# Design review: a minibinder against D-aminoacyl-tRNA deacylase

The starting design is a 67-residue minibinder that pairs its first strand with a strand of D-aminoacyl-tRNA deacylase from Colwellia psychrerythraea and lays its helix across the adjoining sheet. All structures and effects on binding here are computed, not measured, and reflect how a structure prediction model judges the interface.

Target: MIALIQRVSQASVTVNGEIIGEIEKGLLVFLAIEPLDNEQKAKRLAERVAGYRVFNDENDKMNLNVKQAEGNILVVSQFTLAADTSSGMRPSFTTAAKPEFSNHLYQFFVTQLRDKGFDVPTGEFAADMKVALINDGPVTFTLTI

Starting design: QEFRQVIELKKNGDVRIQLLLIDDNGNTIKLVEEFVKKDDSGAEFFKLVLETTEEYLKAFAELKASQ

Binder Phe3, Gln5, Ile7 and Leu9 form backbone hydrogen bonds with target Asn135, Leu133, Val131 and Met129, respectively. From the binder's helix, Phe46, Val49 and Leu50 cover a hydrophobic patch around target Leu4, while binder Leu57 meets target Pro138.

Each mutant carries replacements in the binder and is compared with the parent, the best design so far. Replacements are carried forward only when a mutant becomes the parent.

## The paired strand, the loops and the hydrophobic patch

K11M replaces a loop lysine that lies against target Asp128 and shares a backbone hydrogen bond with it. Predicted binding is unchanged. Methionine keeps both interactions and also reaches target Ala126 and Ala127, which suggests that the positive charge is dispensable in this parent.

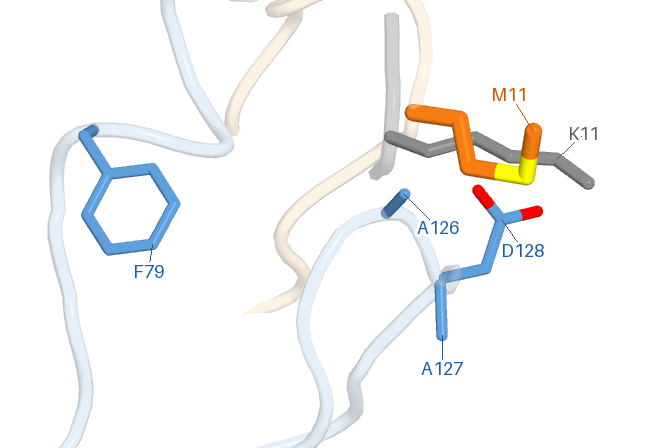
K11M, with the old side chain gray, the new one orange, and target Phe79, Ala126, Ala127 and Asp128 blue. Throughout, dashed lines are the polar contacts of just the one model drawn; the text counts only contacts that most of the models share.

R4L exchanges a strand arginine that rests on target Ile134. The mutant ranks about the same as the parent. Leucine leans on target Leu133 instead, plausibly trading one nonpolar contact for another.

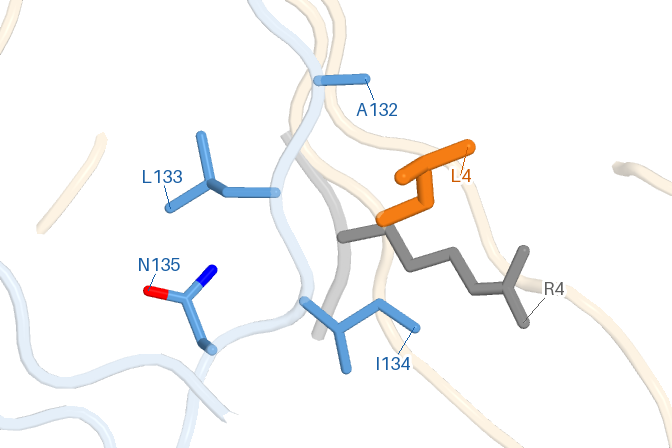
R4L beside target Ala132, Leu133, Ile134 and Asn135.

D39G removes the side chain of a loop aspartate that has no lasting contact with the target. Predicted affinity stays level. Glycine makes no steady contact either, and although binder Thr53 and Tyr56 now meet target Pro138, this brings no evident benefit.

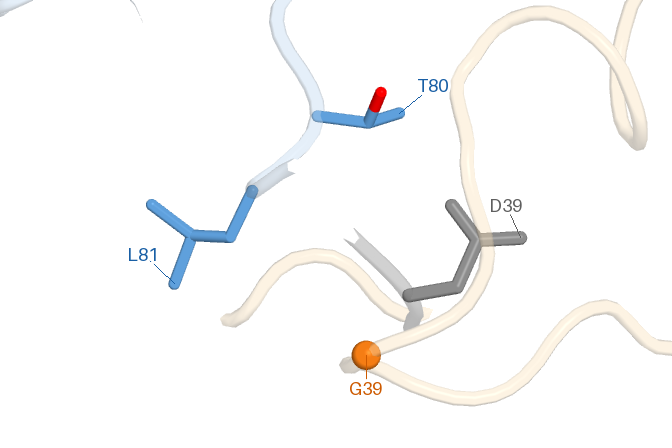
D39G with target Thr80 and Leu81.

E8P/F46I alters binder Glu8, which touches target Lys130, and binder Phe46, which sits among target Ile2, Leu4, Phe30, Leu31, Ala32 and Gln78. The modelled interface deteriorates sharply, and the binder cannot be placed reliably. Proline may distort the strand, and isoleucine may underfill the space the ring occupied; either could be responsible.

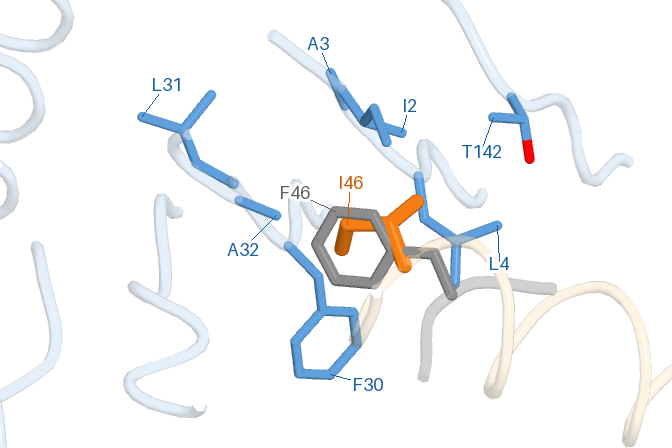
F46I laid onto the parent's pose, among target Ile2, Leu4, Phe30, Leu31 and Ala32.

In R4E/Q5M, the outgoing arginine contacts target Ile134, while the glutamine pairs with target Leu133 and hydrogen-bonds to target Gln6. Predicted binding is essentially unchanged. Glutamate only grazes the target strand, and methionine keeps the pairing and packing but loses the bond to target Gln6. The backbone here seems to matter more than either original side chain.

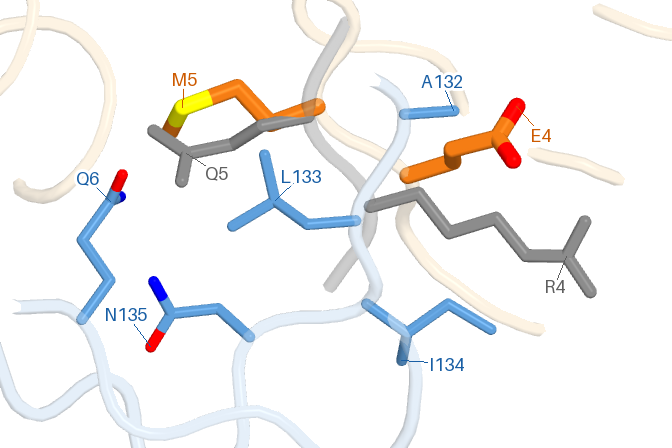
R4E/Q5M with target Gln6 and the strand from Ala132 to Asn135.

A43L/E44D changes two helix residues that merely brush target Ile2 and Thr85, respectively. This mutant ranks alongside the parent. Leucine skims target Pro91 and Phe93, and aspartate skims target Ala83, so both positions appear too peripheral to count for much.

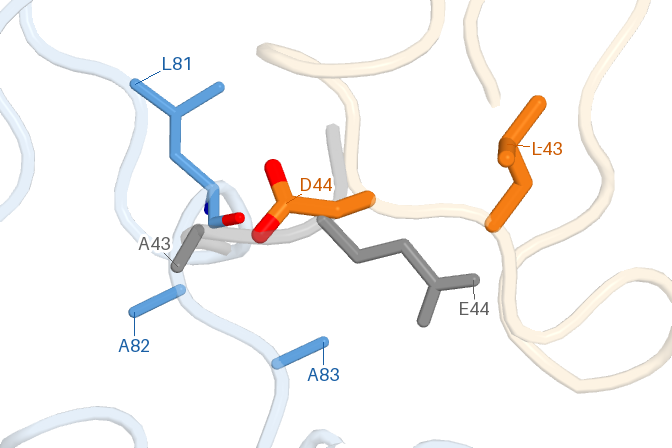
A43L/E44D near target Leu81, Ala82 and Ala83, with the parent laid onto the mutant's pose.

I7S acts on the middle of the paired strand, where isoleucine contacts target Phe30 and its backbone bonds to target Val131. Predicted affinity decreases steeply, and no dependable binding mode emerges. Serine could make the same backbone bonds, so the likely cause is lost hydrophobic bulk, perhaps along with isoleucine's preference for strands.

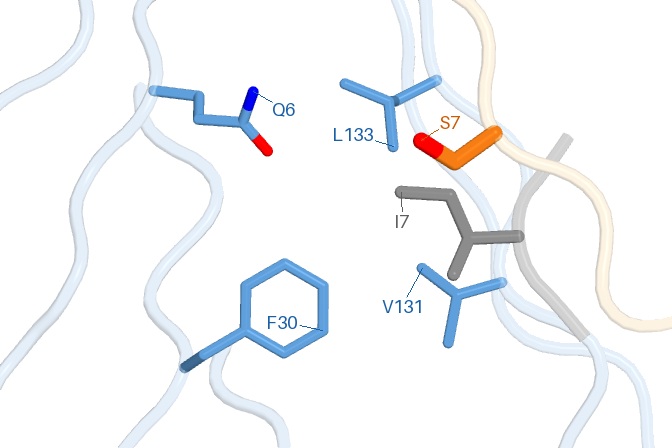
I7S with target Gln6, Phe30, Val131 and Leu133.

K11F/F46Y replaces the lysine beside target Asp128 and the phenylalanine in the hydrophobic patch. The mutant is expected to be a far weaker binder, and its placement is uncertain. Burying a tyrosine hydroxyl among nonpolar residues could be costly, though that effect cannot be separated from the new ring in the loop.

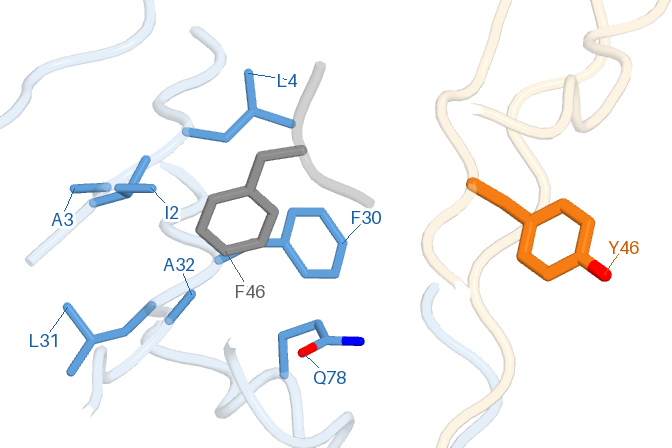
F46Y laid onto the parent's pose, among target Ile2, Leu4, Phe30, Ala32 and Gln78.

## The helix and its margins

G42Y/Y56H changes a glycine in faint contact with target Thr80, Leu81 and Ala83, and a tyrosine with no steady partner. The modelled interface improves, and this mutant becomes the parent. Binder Tyr42 lies against target Ile2, Ala32 and Glu34 and hydrogen-bonds to the glutamate, while binder His56 stays unengaged. Binder Thr53 also gains contact with target Pro138. The new tyrosine is the more visible explanation, but neither replacement is tested alone.

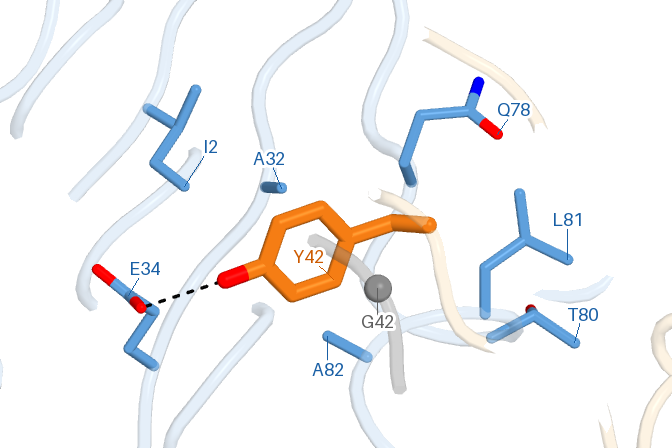
G42Y with target Ile2, Ala32, Glu34, Gln78, Thr80 and Leu81.

R4M/F45Y replaces the arginine on target Ile134 and a phenylalanine against target Phe30 and Gln78. Predicted binding is reduced. The binder shifts: methionine meets target Ala132, tyrosine finds no stable contact, and binder Phe3 loses its pairing with target Asn135. The added hydroxyl may fit poorly near target Phe30, although methionine could contribute to the loss.

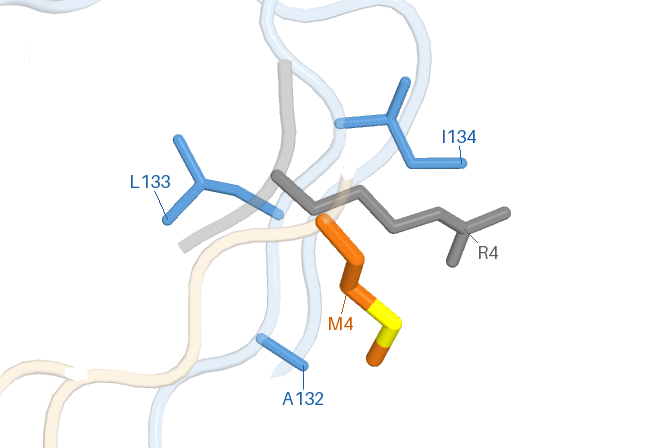
R4M beside target Ala132, Leu133 and Ile134.

F60Q swaps out a phenylalanine, late in the helix, that makes no consistent target contact. Predicted affinity increases greatly, making this the new parent. Glutamine hydrogen-bonds to the backbone of target Gly137, and binder Thr53 gains a bond to target Thr140, while binder Phe3 lets go of target Asn135 and Pro138. An amide can satisfy an exposed loop backbone as a phenyl ring cannot, which probably helps seat the helix.

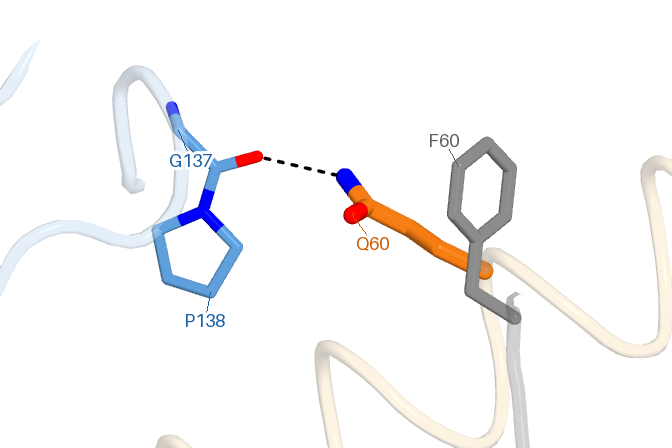
F60Q next to target Gly137 and Pro138.

Y42S/L50D removes the tyrosine spanning target Ile2, Ala32, Glu34 and Leu81 to Ala83, along with a leucine now resting on target Thr140. The modelled interface is about as good as before, and the parent stays. Serine hydrogen-bonds to target Gln78, while aspartate hardly reaches target Leu4 and Thr140. The new bond may offset the lost packing, or the two replacements may have opposing effects.

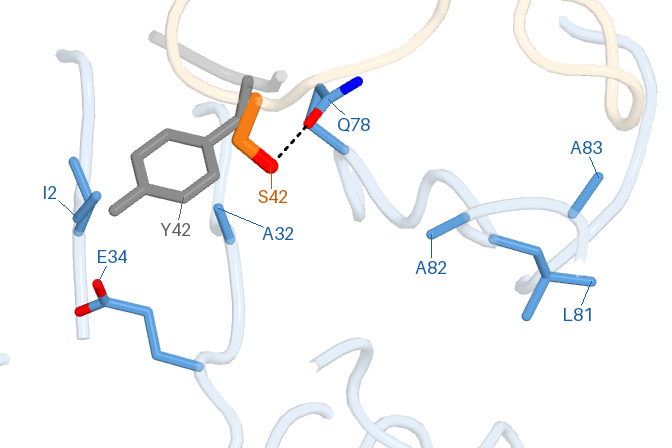
Y42S with target Ile2, Ala32, Glu34, Gln78 and Leu81 to Ala83.

L57K puts lysine in place of the leucine that contacts target Pro138. The mutant ranks far worse, with no trustworthy pose. A proline ring offers a nonpolar surface, which leucine presumably covers better than a flexible, charged side chain.

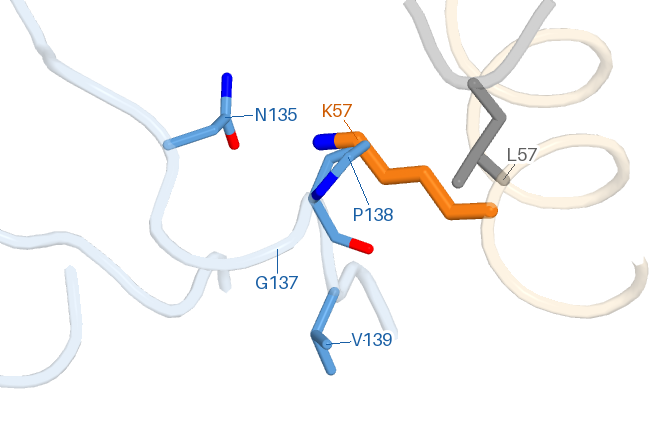
L57K laid onto the parent's pose, near target Asn135, Gly137, Pro138 and Val139.

## The strand's ends and the region around target Gln78

R4Y replaces an arginine that, in this parent, only skirts target Leu133 and Ile134. Predicted binding is greatly reduced. The new tyrosine has no steady partner, binder Lys10 leaves target Asp128, and binder Tyr42 loses its contact with target Ile2 and its bond to target Glu34. These distant losses suggest a change in seating that the local contacts do not explain.

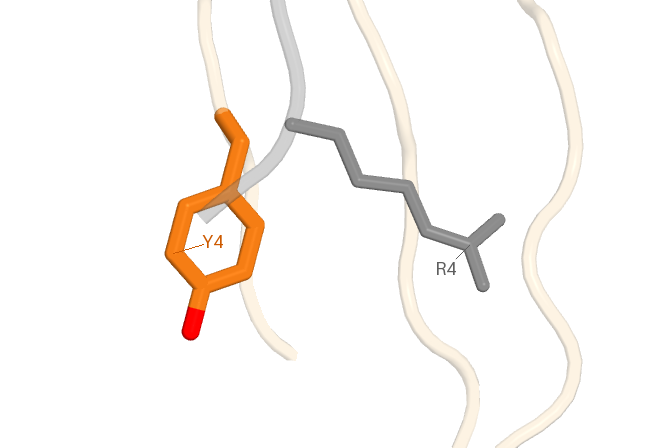
R4Y with the parent laid onto the mutant's pose and no target residue close enough to draw.

K11Q changes the loop lysine, which now touches target Ala126 and retains its backbone bond to target Asp128. The modelled interface deteriorates severely, leaving the binder's position unresolved. Since methionine is tolerated in the starting design, a long nonpolar stretch of side chain may be what matters, but the parents differ and no contacts confirm this.

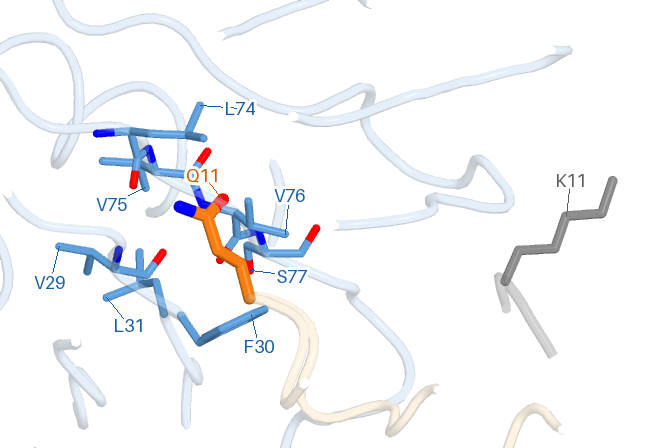
K11Q laid onto the parent's pose, with target Val29 to Leu31 and Leu74 to Ser77.

D40A/Y42S replaces a loop aspartate that now lacks a regular partner, and the tyrosine bonded to target Glu34. This mutant is expected to be a stronger binder and becomes the parent. Alanine lightly touches target Gln78 and Thr80, serine again bonds to target Gln78, and binder Lys11 gains a backbone pairing with target Leu81. Because Y42S with L50D gives no gain, either removing the loop's charge helps here or the aspartate at position 50 masks a benefit of serine there.

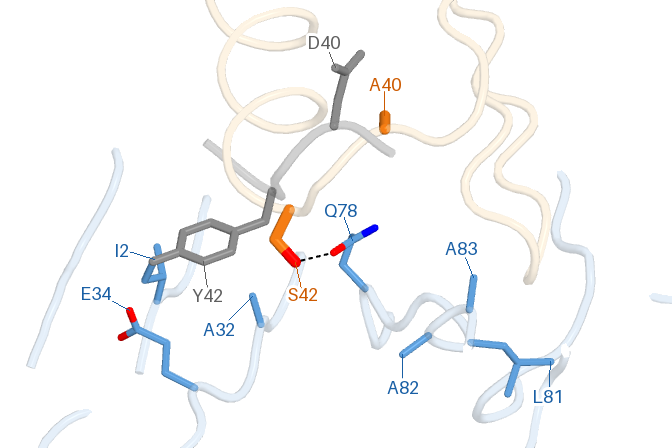
D40A/Y42S with target Ile2, Ala32, Glu34, Gln78 and Leu81 to Ala83.

R4F/F45E alters the arginine, now back on target Ile134, and the phenylalanine against target Phe30 and Gln78. Predicted affinity decreases sharply. In a shifted pose, the new ring meets target Gln10 and Ile134, glutamate holds no contact, and the bonds from binder Lys11 to target Leu81 and binder Ser42 to target Gln78 disappear. A charge probably suits the nonpolar patch poorly, though R4Y suggests that a ring at position 4 could also be harmful.

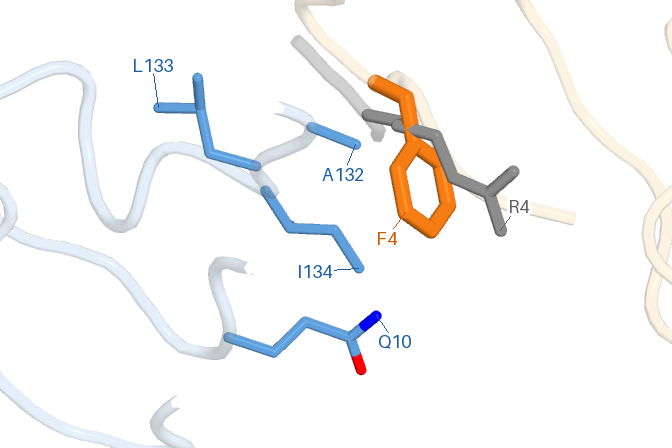
R4F with target Gln10, Ala132, Leu133 and Ile134.

E2P/F3R changes the start of the strand, where glutamate lies on target Ile134 and phenylalanine loosely borders target Leu133 to Asn135. The mutant ranks far worse than the parent. Proline makes no steady contact, the new arginine stays marginal, and binder Arg4 loses target Ile134. Proline lacks a backbone NH and may fray the strand, but the effect of F3R is not isolated.

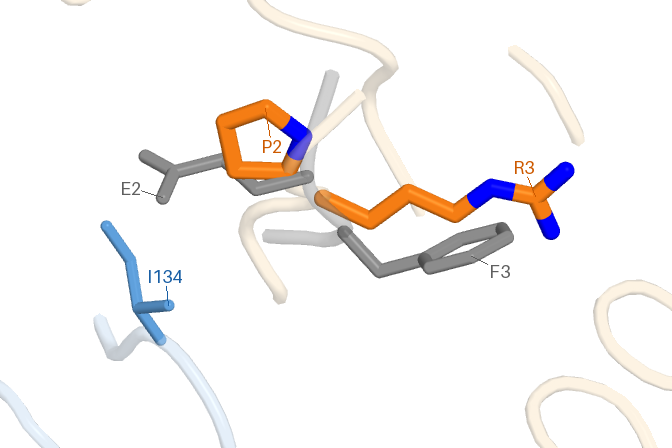
E2P/F3R beside target Ile134.

## The whole interface

The best design is D40A/G42S/Y56H/F60Q relative to the start, and its predicted binding is greatly improved. Its interface is modelled with confidence, with binder His56 now lying against target Asn135 and Pro138.

Final design: QEFRQVIELKKNGDVRIQLLLIDDNGNTIKLVEEFVKKDASSAEFFKLVLETTEEHLKAQAELKASQ

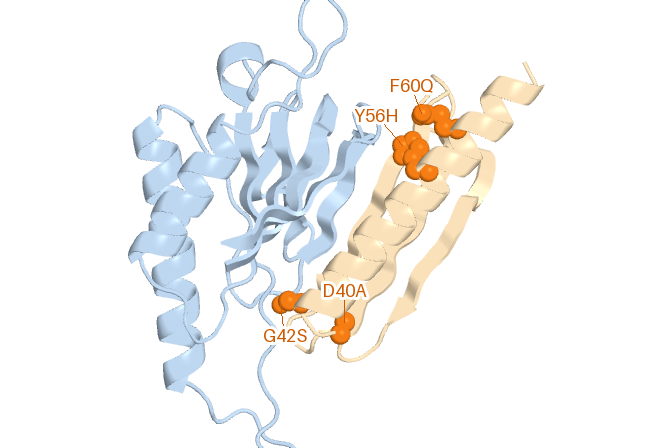
The final complex, with the target pale blue, the binder pale orange and the side chains that differ from the start as orange spheres.

The predictions favor a binder strand that pairs with target Met129, Val131 and Leu133 through positions 9, 7 and 5, with hydrophobic Ile7 against target Phe30. On the binder's helix, they favor keeping Phe45, Phe46 and Val49 over the patch formed by target Ile2, Leu4, Phe30 and Ala32, although both phenylalanines are varied only in double mutants and the valine is untested.

Farther along the helix, the preferred arrangement is nonpolar Leu57 on target Pro138, flanked by hydrogen-bonding side chains: binder Thr53 for target Thr140, and binder Gln60 for the backbone of target Gly137. F60Q is the only improvement traced to a single replacement. Near target Gln78, the small binder residues Ala40 and Ser42 rank best as a pair, and binder Lys11 is worth retaining between target Leu81 and Asp128.

Binder positions 39, 43 and 44 tolerate the replacements tried. The predictions argue against serine at 7, glutamine at 11, lysine at 57 and tyrosine at 4. With less certainty, because they come in pairs, they also disfavor proline in the paired strand, phenylalanine at 4, and smaller or more polar substitutes for the phenylalanines at 45 and 46.